The target is a bacterial retroviral-like aspartic protease.

Target sequence: MLVDGKEIQMGEIFERVRLVGSKGEVEVRALFDSGATYSFVRADVAEQVASVESLPEPMRFATANPNTPVEATKRIVCNFYIDGVRYSDEFLVLDETTEDLIIGAKTMQAWGIKLDLEREKVELTRRDYKLRLL

Starting nanobody, numbered sequentially along the chain: QVQLVESGGGLVQAGGSLRLSCAASGSPLSNYFVGWYRQAPGKQRDFLAVISGRGSTNYADSVKGRFTISRDNAKNTAYLQMNSLKVEDTAVYYCAANNIFRDDDLYWGQGTQVTVSS

Modelled complex:
């Protein structure tokens, strides 16, 4: 994809994130990926931070093997902090990722988090409390 | 978007070996499942092998034990080591990849010809 006459790798920005849940906290390098719908956490990171819950139905993801999708069967719910600003969401647990944590489009939209692809930065919109969530 | 380029094909005698490479650009391959396929003349494209971002592998029965898929994420490259080659292995070989977190269609390379002579 070309932006301003230069090819920019779409939707991938890394930031340090403090992940905080019921069992503990850890600081990880998170991939912010606007091309991913959902947010994901690697199983070993999830186990350190929060209670891991079974999904009522598995979520399936196609792979380069036409006969065997990858399934997410578990999730966690926890807080994540960027530059001291508090957020929260669910994260699907998958072992297939090399990333500790992937923040997808649904999470970014929920919190007004934006990607500045030209500067390779995550932009934090002022977080208003989501009163309709209370 | 990832772009994939295969290399390492050529002519080899039956019983020989070749190593194919799939070099990726435009995106780090580490978050991609990478697969190898082949297509012989007049046949459909057949799945051969796949490797996950963390290195888990799966093989079609027809090549298990003879072919080995691997990856080197630092070089942004995946490989197919082909041993004990047979005339029946003659085909165009393709690598394919997808990022399972993005729900993208497969990205395909242009293919590299492998010809096994008796």
């Amino acid at each position: 994809m070309l932006v301003d006459g230069k090819e920019i790798q779409m939707g991938e920005i890394f930031e340090r994130v403090r992940l905080v849940g019921s069992k503990g906290e850890v600081e990880v390098r998170a991939l912010f990926d606007s091309g991913a719908t959902y947010s994901f956490v690697r199983a070993d990171v999830a186990e350190q931070v929060a209670s891991v819950e079974s999904l009522p139905e598995p979520m399936r993801f196609a792979t380069a093997n036409p006969n065997t999708p990858v399934e997410a069967t578990k999730r966690i719910v926890c807080n994540f902090y960027i530059d001291g600003v508090r957020y929260s969401d669910e994260f699907l647990v998958l072992d297939e990722t090399t990333e500790d944590l992937i923040i997808g489009a649904k999470t970014m939209q929920a919190w007004g988090i934006k990607l500045d692809l030209e500067r390779e930065k995550v932009e934090l919109t002022r977080r208003d409390y989501k009163l309709r969530l209370l | 978007q990832v772009q994939l380029v295969e290399s390492g094909g050529g002519l080899v005698q039956a019983g020989g070996s070749l190593r194919l490479s799939c070099a990726a650009s435009g995106s780090p391959l580490s978050n991609y499942f990478v697969g190898w396929y082949r297509q012989a003349p007049g046949k459909q494209r057949d799945f051969l092998a796949v490797i996950s971002g963390r290195g888990s592998t799966n093989y079609a029965d027809s090549v298990k034990g003879r072919f080995t898929i691997s990856r080197d994420n630092a070089k942004n490259t995946a490989y197919l080591q082909m041993n004990s080659l047979k005339v029946e292995d003659t085909a165009v070989y393709y690598c394919a990849a997808n990022n399972i977190f993005r729900d993208d269609d497969l990205y395909w390379g242009q293919g590299t010809q492998v010809t096994v002579s008796s």

All structures and binding outcomes described here come from computational prediction, not from laboratory measurement.

## Step 1

P28T+N58E+N98L alters all three binding loops. P28 (CDR1) grazes target Q9 and E12, N58 (CDR2) grazes target N65, and N98 (CDR3) hydrogen-bonds to the backbone of target A62 and A64 while resting on T63. The variant's predicted interaction loses considerable strength against the starting sequence, which remains the parent sequence. No reliable pose emerges. Leucine's side chain cannot form the backbone bonds, a plausible cause that the other swaps leave unproven.

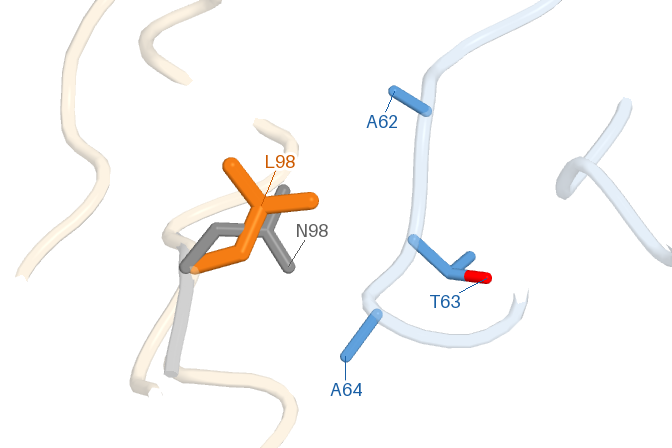
N98L beside target A62, T63 and A64, with the old side chain gray, the new one orange and target residues blue. Here and below, any dashes link polar atoms that lie close in one sampled model; only those that persist from model to model count as bonds in the text.

## Step 2

S56K+N58E+D103E replaces N58, at the edge of target N65, and two residues without steady contacts, S56 (CDR2) and D103 (CDR3). Should the binder carry these swaps, its affinity is predicted to rise, and this variant becomes the parent sequence. E58 hydrogen-bonds to target N65 and E103 packs against target F61, while K56 finds no steady partner. Glutamate's extra reach may explain both contacts, though no swap can be credited alone.

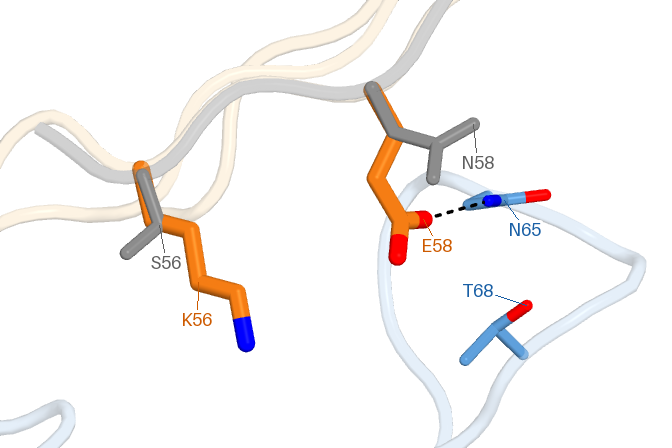
N58E and S56K with target N65 and T68.

## Step 3

In P28T+G53P+D104I, P28 leaves its place against target Q9, G53 (CDR2) gives up slight contact with target E96 and T98, and D104 (CDR3) has no steady contact to lose. Carrying these swaps, the binder forms a weaker modelled interaction than the parent sequence, which is kept. P53 packs on target E96, but T28 and I104 make no lasting contact. Binder S30 and E58 gain hydrogen bonds to target T98 and T68, respectively, while binder R54 slips off T98. Proline may restrict a loop that benefits from glycine's small size and flexibility.

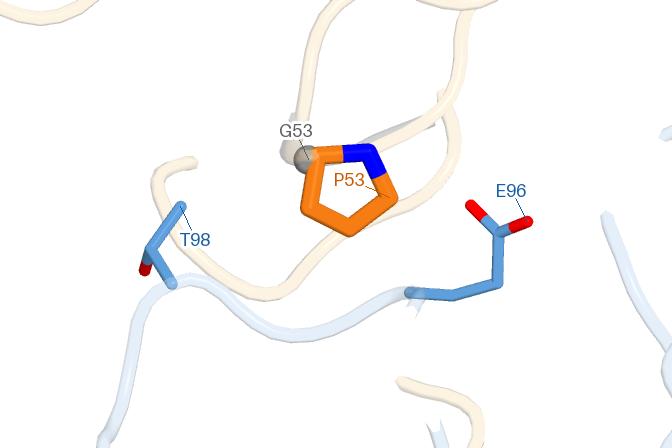
G53P near target E96 and T98.

## Step 4

F33L+E58F+I100S changes F33 (CDR1) and I100 (CDR3), which both cover target T63 and V70, with F33 also reaching E96. E58 holds the hydrogen bond to target N65. The computed interaction loses much of its strength relative to the parent sequence, and the swaps are dropped. The binder cannot be placed with confidence. Shrinking both side chains probably uncovers their shared nonpolar patch, and F58 cannot replace the hydrogen bond.

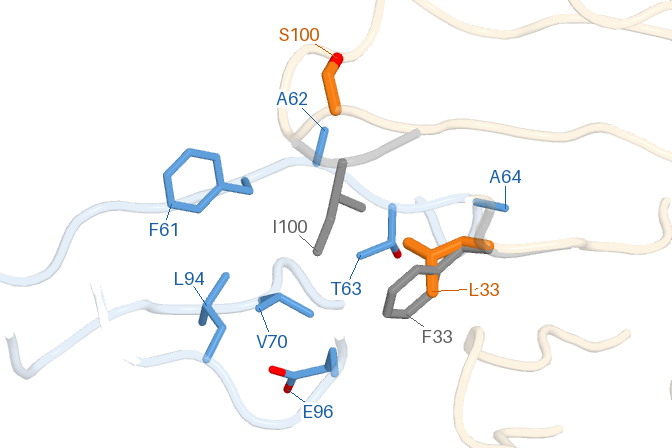
F33L and I100S, laid onto the parent pose, with target F61, A62, T63, A64, V70, L94 and E96.

## Step 5

G53L+A96I+F101W enlarges three binder residues. G53 skims target E96 and T98, A96 (CDR3) skims target A64, and F101 (CDR3) sits among target F40, L94, T97 and I102. With these swaps, affinity is expected to fall sharply, so the parent sequence stands. L53 and I96 still make only glancing contact. W101 hydrogen-bonds to target D33 but loses L94, which binder I100 now touches. Binder R54 loses its salt bridge to target D95 and its packing on T97 and T98. The added bulk plausibly displaces useful contacts.

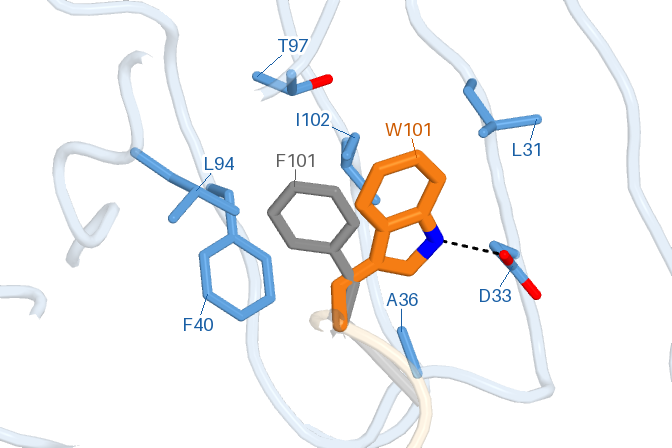
F101W among target L31, D33, A36, F40, L94, T97 and I102.

## Step 6

S27A+R102V replaces S27 (CDR1), which brushes target Q9, and R102 (CDR3), which forms salt bridges with target E12 and D33 and lies against G35. The binder carrying this pair forms a far weaker predicted interaction than the parent sequence and is set aside. Its pose is unresolved. Since S27 contributes little contact, the likelier cause is the short, neutral valine, which cannot pair with either carboxylate.

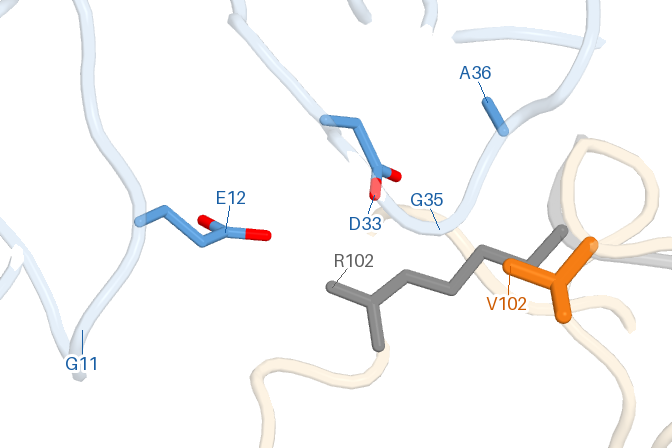
R102V with target G11, E12, D33, G35 and A36.

## Step 7

E58N+N99H restores the original asparagine where E58 bonds to target N65, and replaces N99 (CDR3), which lies just within reach of target D33. The variant's modelled interaction loses strength against the parent sequence, which is retained. N58 has no steady contact, H99 remains marginal, and the pose shifts. Binder Y37 trades its bond to the target A64 backbone for bonds to N65 and N67, binder F33 moves from target T63 to T68, and binder F47 leaves target N65. E58 may help hold the target loop in register, although H99 could also drive the shift.

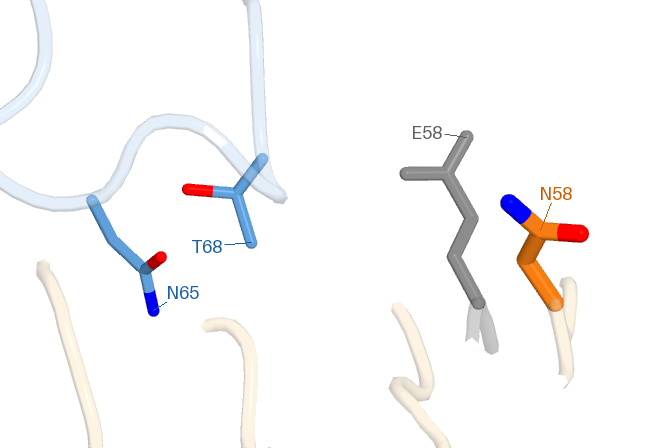
E58N near target N65 and T68.

## Step 8

V50F+E58S changes two CDR2 residues: V50 packs against target A64 and N65, and E58 bonds to N65. Should the binder carry both, its computed affinity falls, leaving the parent sequence in place. S58 keeps the bond and F50 additionally reaches target T63. Binder F101 and R102 gain packing, but binder I100 loses target T63 and V70, and binder R54 loses target T98. The larger ring may crowd I100 off its patch.

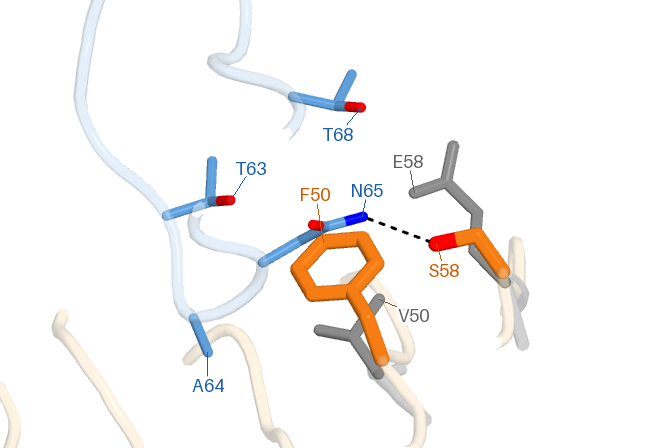
V50F and E58S with target T63, A64, N65 and T68.

## Step 9

G26L+N98H+F101Q alters G26 (CDR1), which brushes target E7 and Q9, along with N98, bonded to the target A62 and A64 backbone, and F101, seated in the pocket around target F40. Carrying these swaps, the binder is predicted to interact much more weakly than the parent sequence, which is kept. L26 only grazes target Q9, and H98 bonds to target A62 but not A64. Q101 bonds to target D33 and touches A36, F40 and I102, but loses L94 and T97. A new polar bond seemingly cannot compensate for the lost backbone bond and aromatic packing.

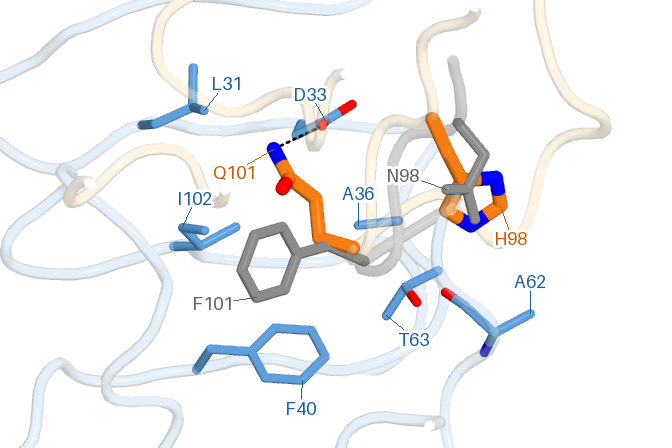
F101Q and N98H with target L31, D33, A36, F40, A62, T63 and I102.

## Step 10

R102F+E103T replaces R102, paired with target E12 and D33, and E103, which rests on target F61. The predicted interaction loses a great deal of strength against the parent sequence, and neither swap is kept. No dependable pose is found. Phenylalanine offers bulk but no charge, so this result, like that with valine, suggests that the acidic site needs a positive partner. The shorter T103 may also contribute.

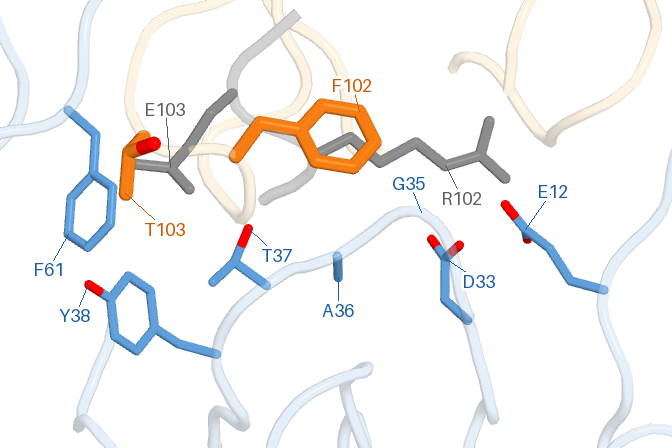
R102F and E103T with target E12, D33, G35, A36, T37, Y38 and F61.

## Step 11

I100L+F101L puts leucine in place of I100, on target T63 and V70, and F101, against target F40, L94, T97 and I102. With both swaps, affinity is expected to drop steeply, and the parent sequence is unchanged. L100 keeps target V70 and exchanges T63 for F61 and L94, while L101 retains only target F40 and I102. Both positions stay nonpolar, so shape appears to matter beyond hydrophobicity.

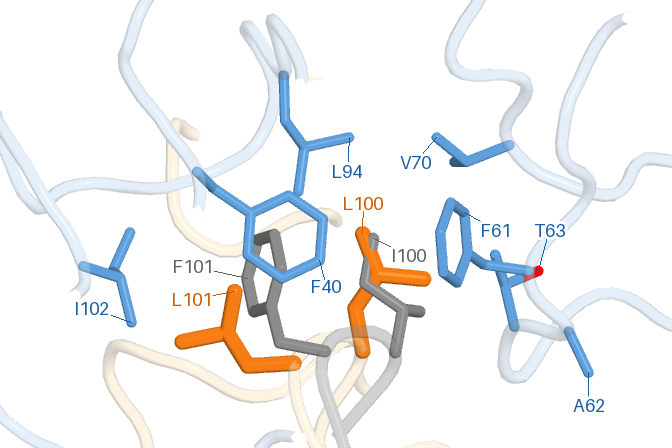
F101L and I100L with target F40, F61, A62, T63, V70, L94 and I102.

## Step 12

L29I+D104T changes L29 (CDR1) and D104 (CDR3), neither of which steadily touches the target. Carrying this pair, the binder forms a stronger modelled interaction than the parent sequence and takes its place. I29 and T104 also lack steady contacts, although binder N31 gains a hydrogen bond to target T97. Direct contacts explain little here, and a change in loop conformation is one possibility.

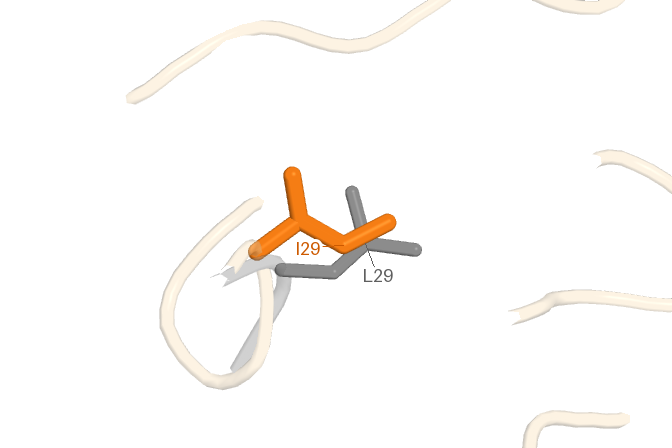
L29I, with no target residue close enough to be drawn.

## Step 13

P28T+E58D+T104G shortens E58, the partner of target N65, and replaces P28 and T104, both without steady contacts in the parent sequence. The variant's computed interaction loses strength, so the parent sequence stays. D58 preserves the bond, and T28 and G104 remain unengaged. Binder N31 gains packing on target T97, but binder R54, R102 and E103 lose packing on target D95, D33 and F61, respectively. Glycine at 104 may loosen the adjacent CDR3 residues.

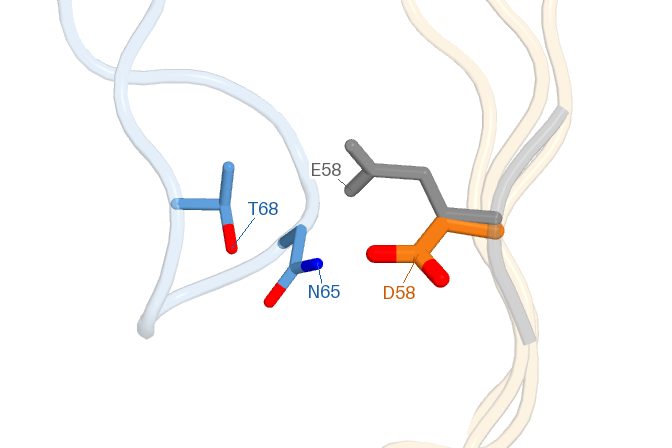
E58D near target N65 and T68.

## Step 14

N98D+R102K+E103K alters three CDR3 contacts: N98 with the target A62 and A64 backbone, R102 with target E12 and D33, and E103 with target F61. Should the binder carry these swaps, its predicted affinity falls markedly, and the parent sequence is retained. The pose becomes uncertain. Aspartate lacks asparagine's hydrogen-bond donor, lysine may span two carboxylates less well than arginine, and position 103 reverses charge. Any of these could contribute.

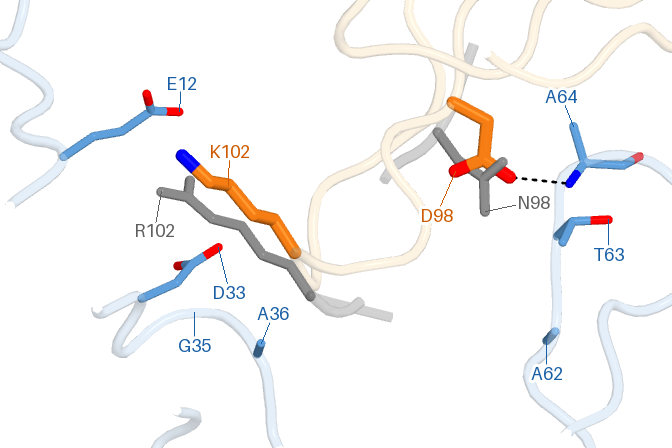
R102K and N98D with target E12, D33, G35, A36, A62, T63 and A64.

## Step 15

F33A+V50Y+R54K replaces F33, on target T63, V70 and E96, and V50, on target A64 and N65. It also changes R54 (CDR2), which lies along target residues 95 to 98 and holds D95 by a salt bridge and a backbone bond, despite the like charge of nearby target R42. Carrying these swaps, the binder forms a much weaker predicted interaction than the parent sequence and is not carried forward. No convincing pose remains. Alanine probably leaves a gap, tyrosine may crowd its site as phenylalanine seemed to, and lysine offers fewer hydrogen bonds than arginine.

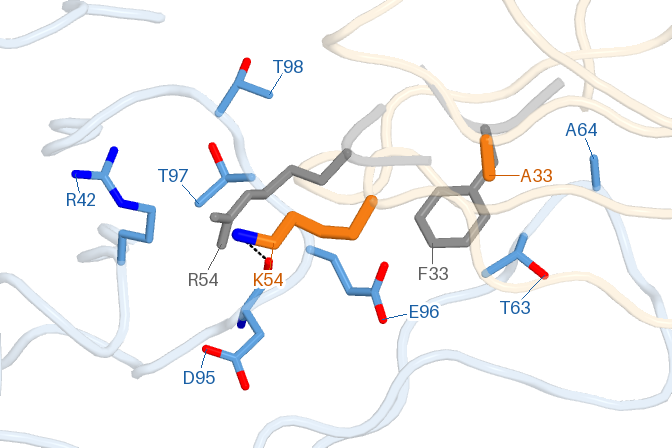
R54K and F33A with target R42, T63, A64, D95, E96, T97 and T98.

## What the predictions favor

The best design comes from step 12 and carries L29I+S56K+N58E+D103E+D104T. Its interface is modelled with confidence, and it is predicted to bind far better than the starting nanobody.

Final sequence: QVQLVESGGGLVQAGGSLRLSCAASGSPISNYFVGWYRQAPGKQRDFLAVISGRGKTEYADSVKGRFTISRDNAKNTAYLQMNSLKVEDTAVYYCAANNIFRETDLYWGQGTQVTVSS

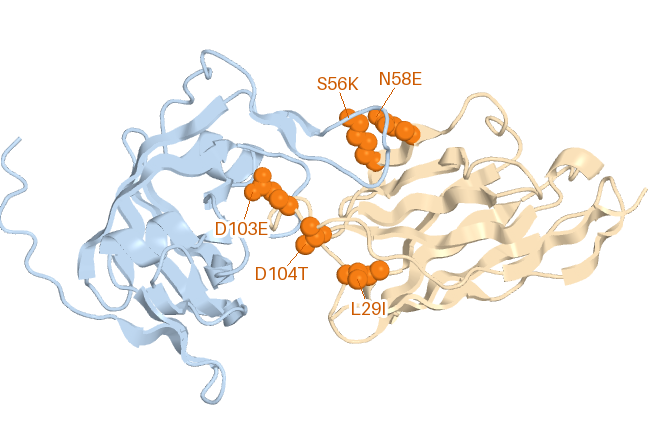
The final complex, with the target pale blue, the binder pale orange and side chains that differ from the start as orange spheres.

Because swaps always came in groups, preferences at single positions are inferences. In CDR3, the predictions favor arginine at 102 for target E12 and D33, and phenylalanine at 101 for the pocket of target F40, L94, T97 and I102. They also favor asparagine at 98, whose amide bonds to the target A62 and A64 backbone, and glutamate at 103, reaching target F61.

Binder F33 and I100 provide fitted nonpolar cover for target T63 and V70. A compact binder V50 suits target A64 and N65, and binder E58 bonds to N65, while framework Y37 and F47 support the same target loop. Binder R54 and N31 supply charge and hydrogen bonds to target residues 95 to 98.

The predictions argue against added bulk at binder positions 50 and 53, smaller side chains at 33 and 100, and replacement of N98, F101 or R102, even with similar residues. They favor preserving this core and making modest swaps around its edges.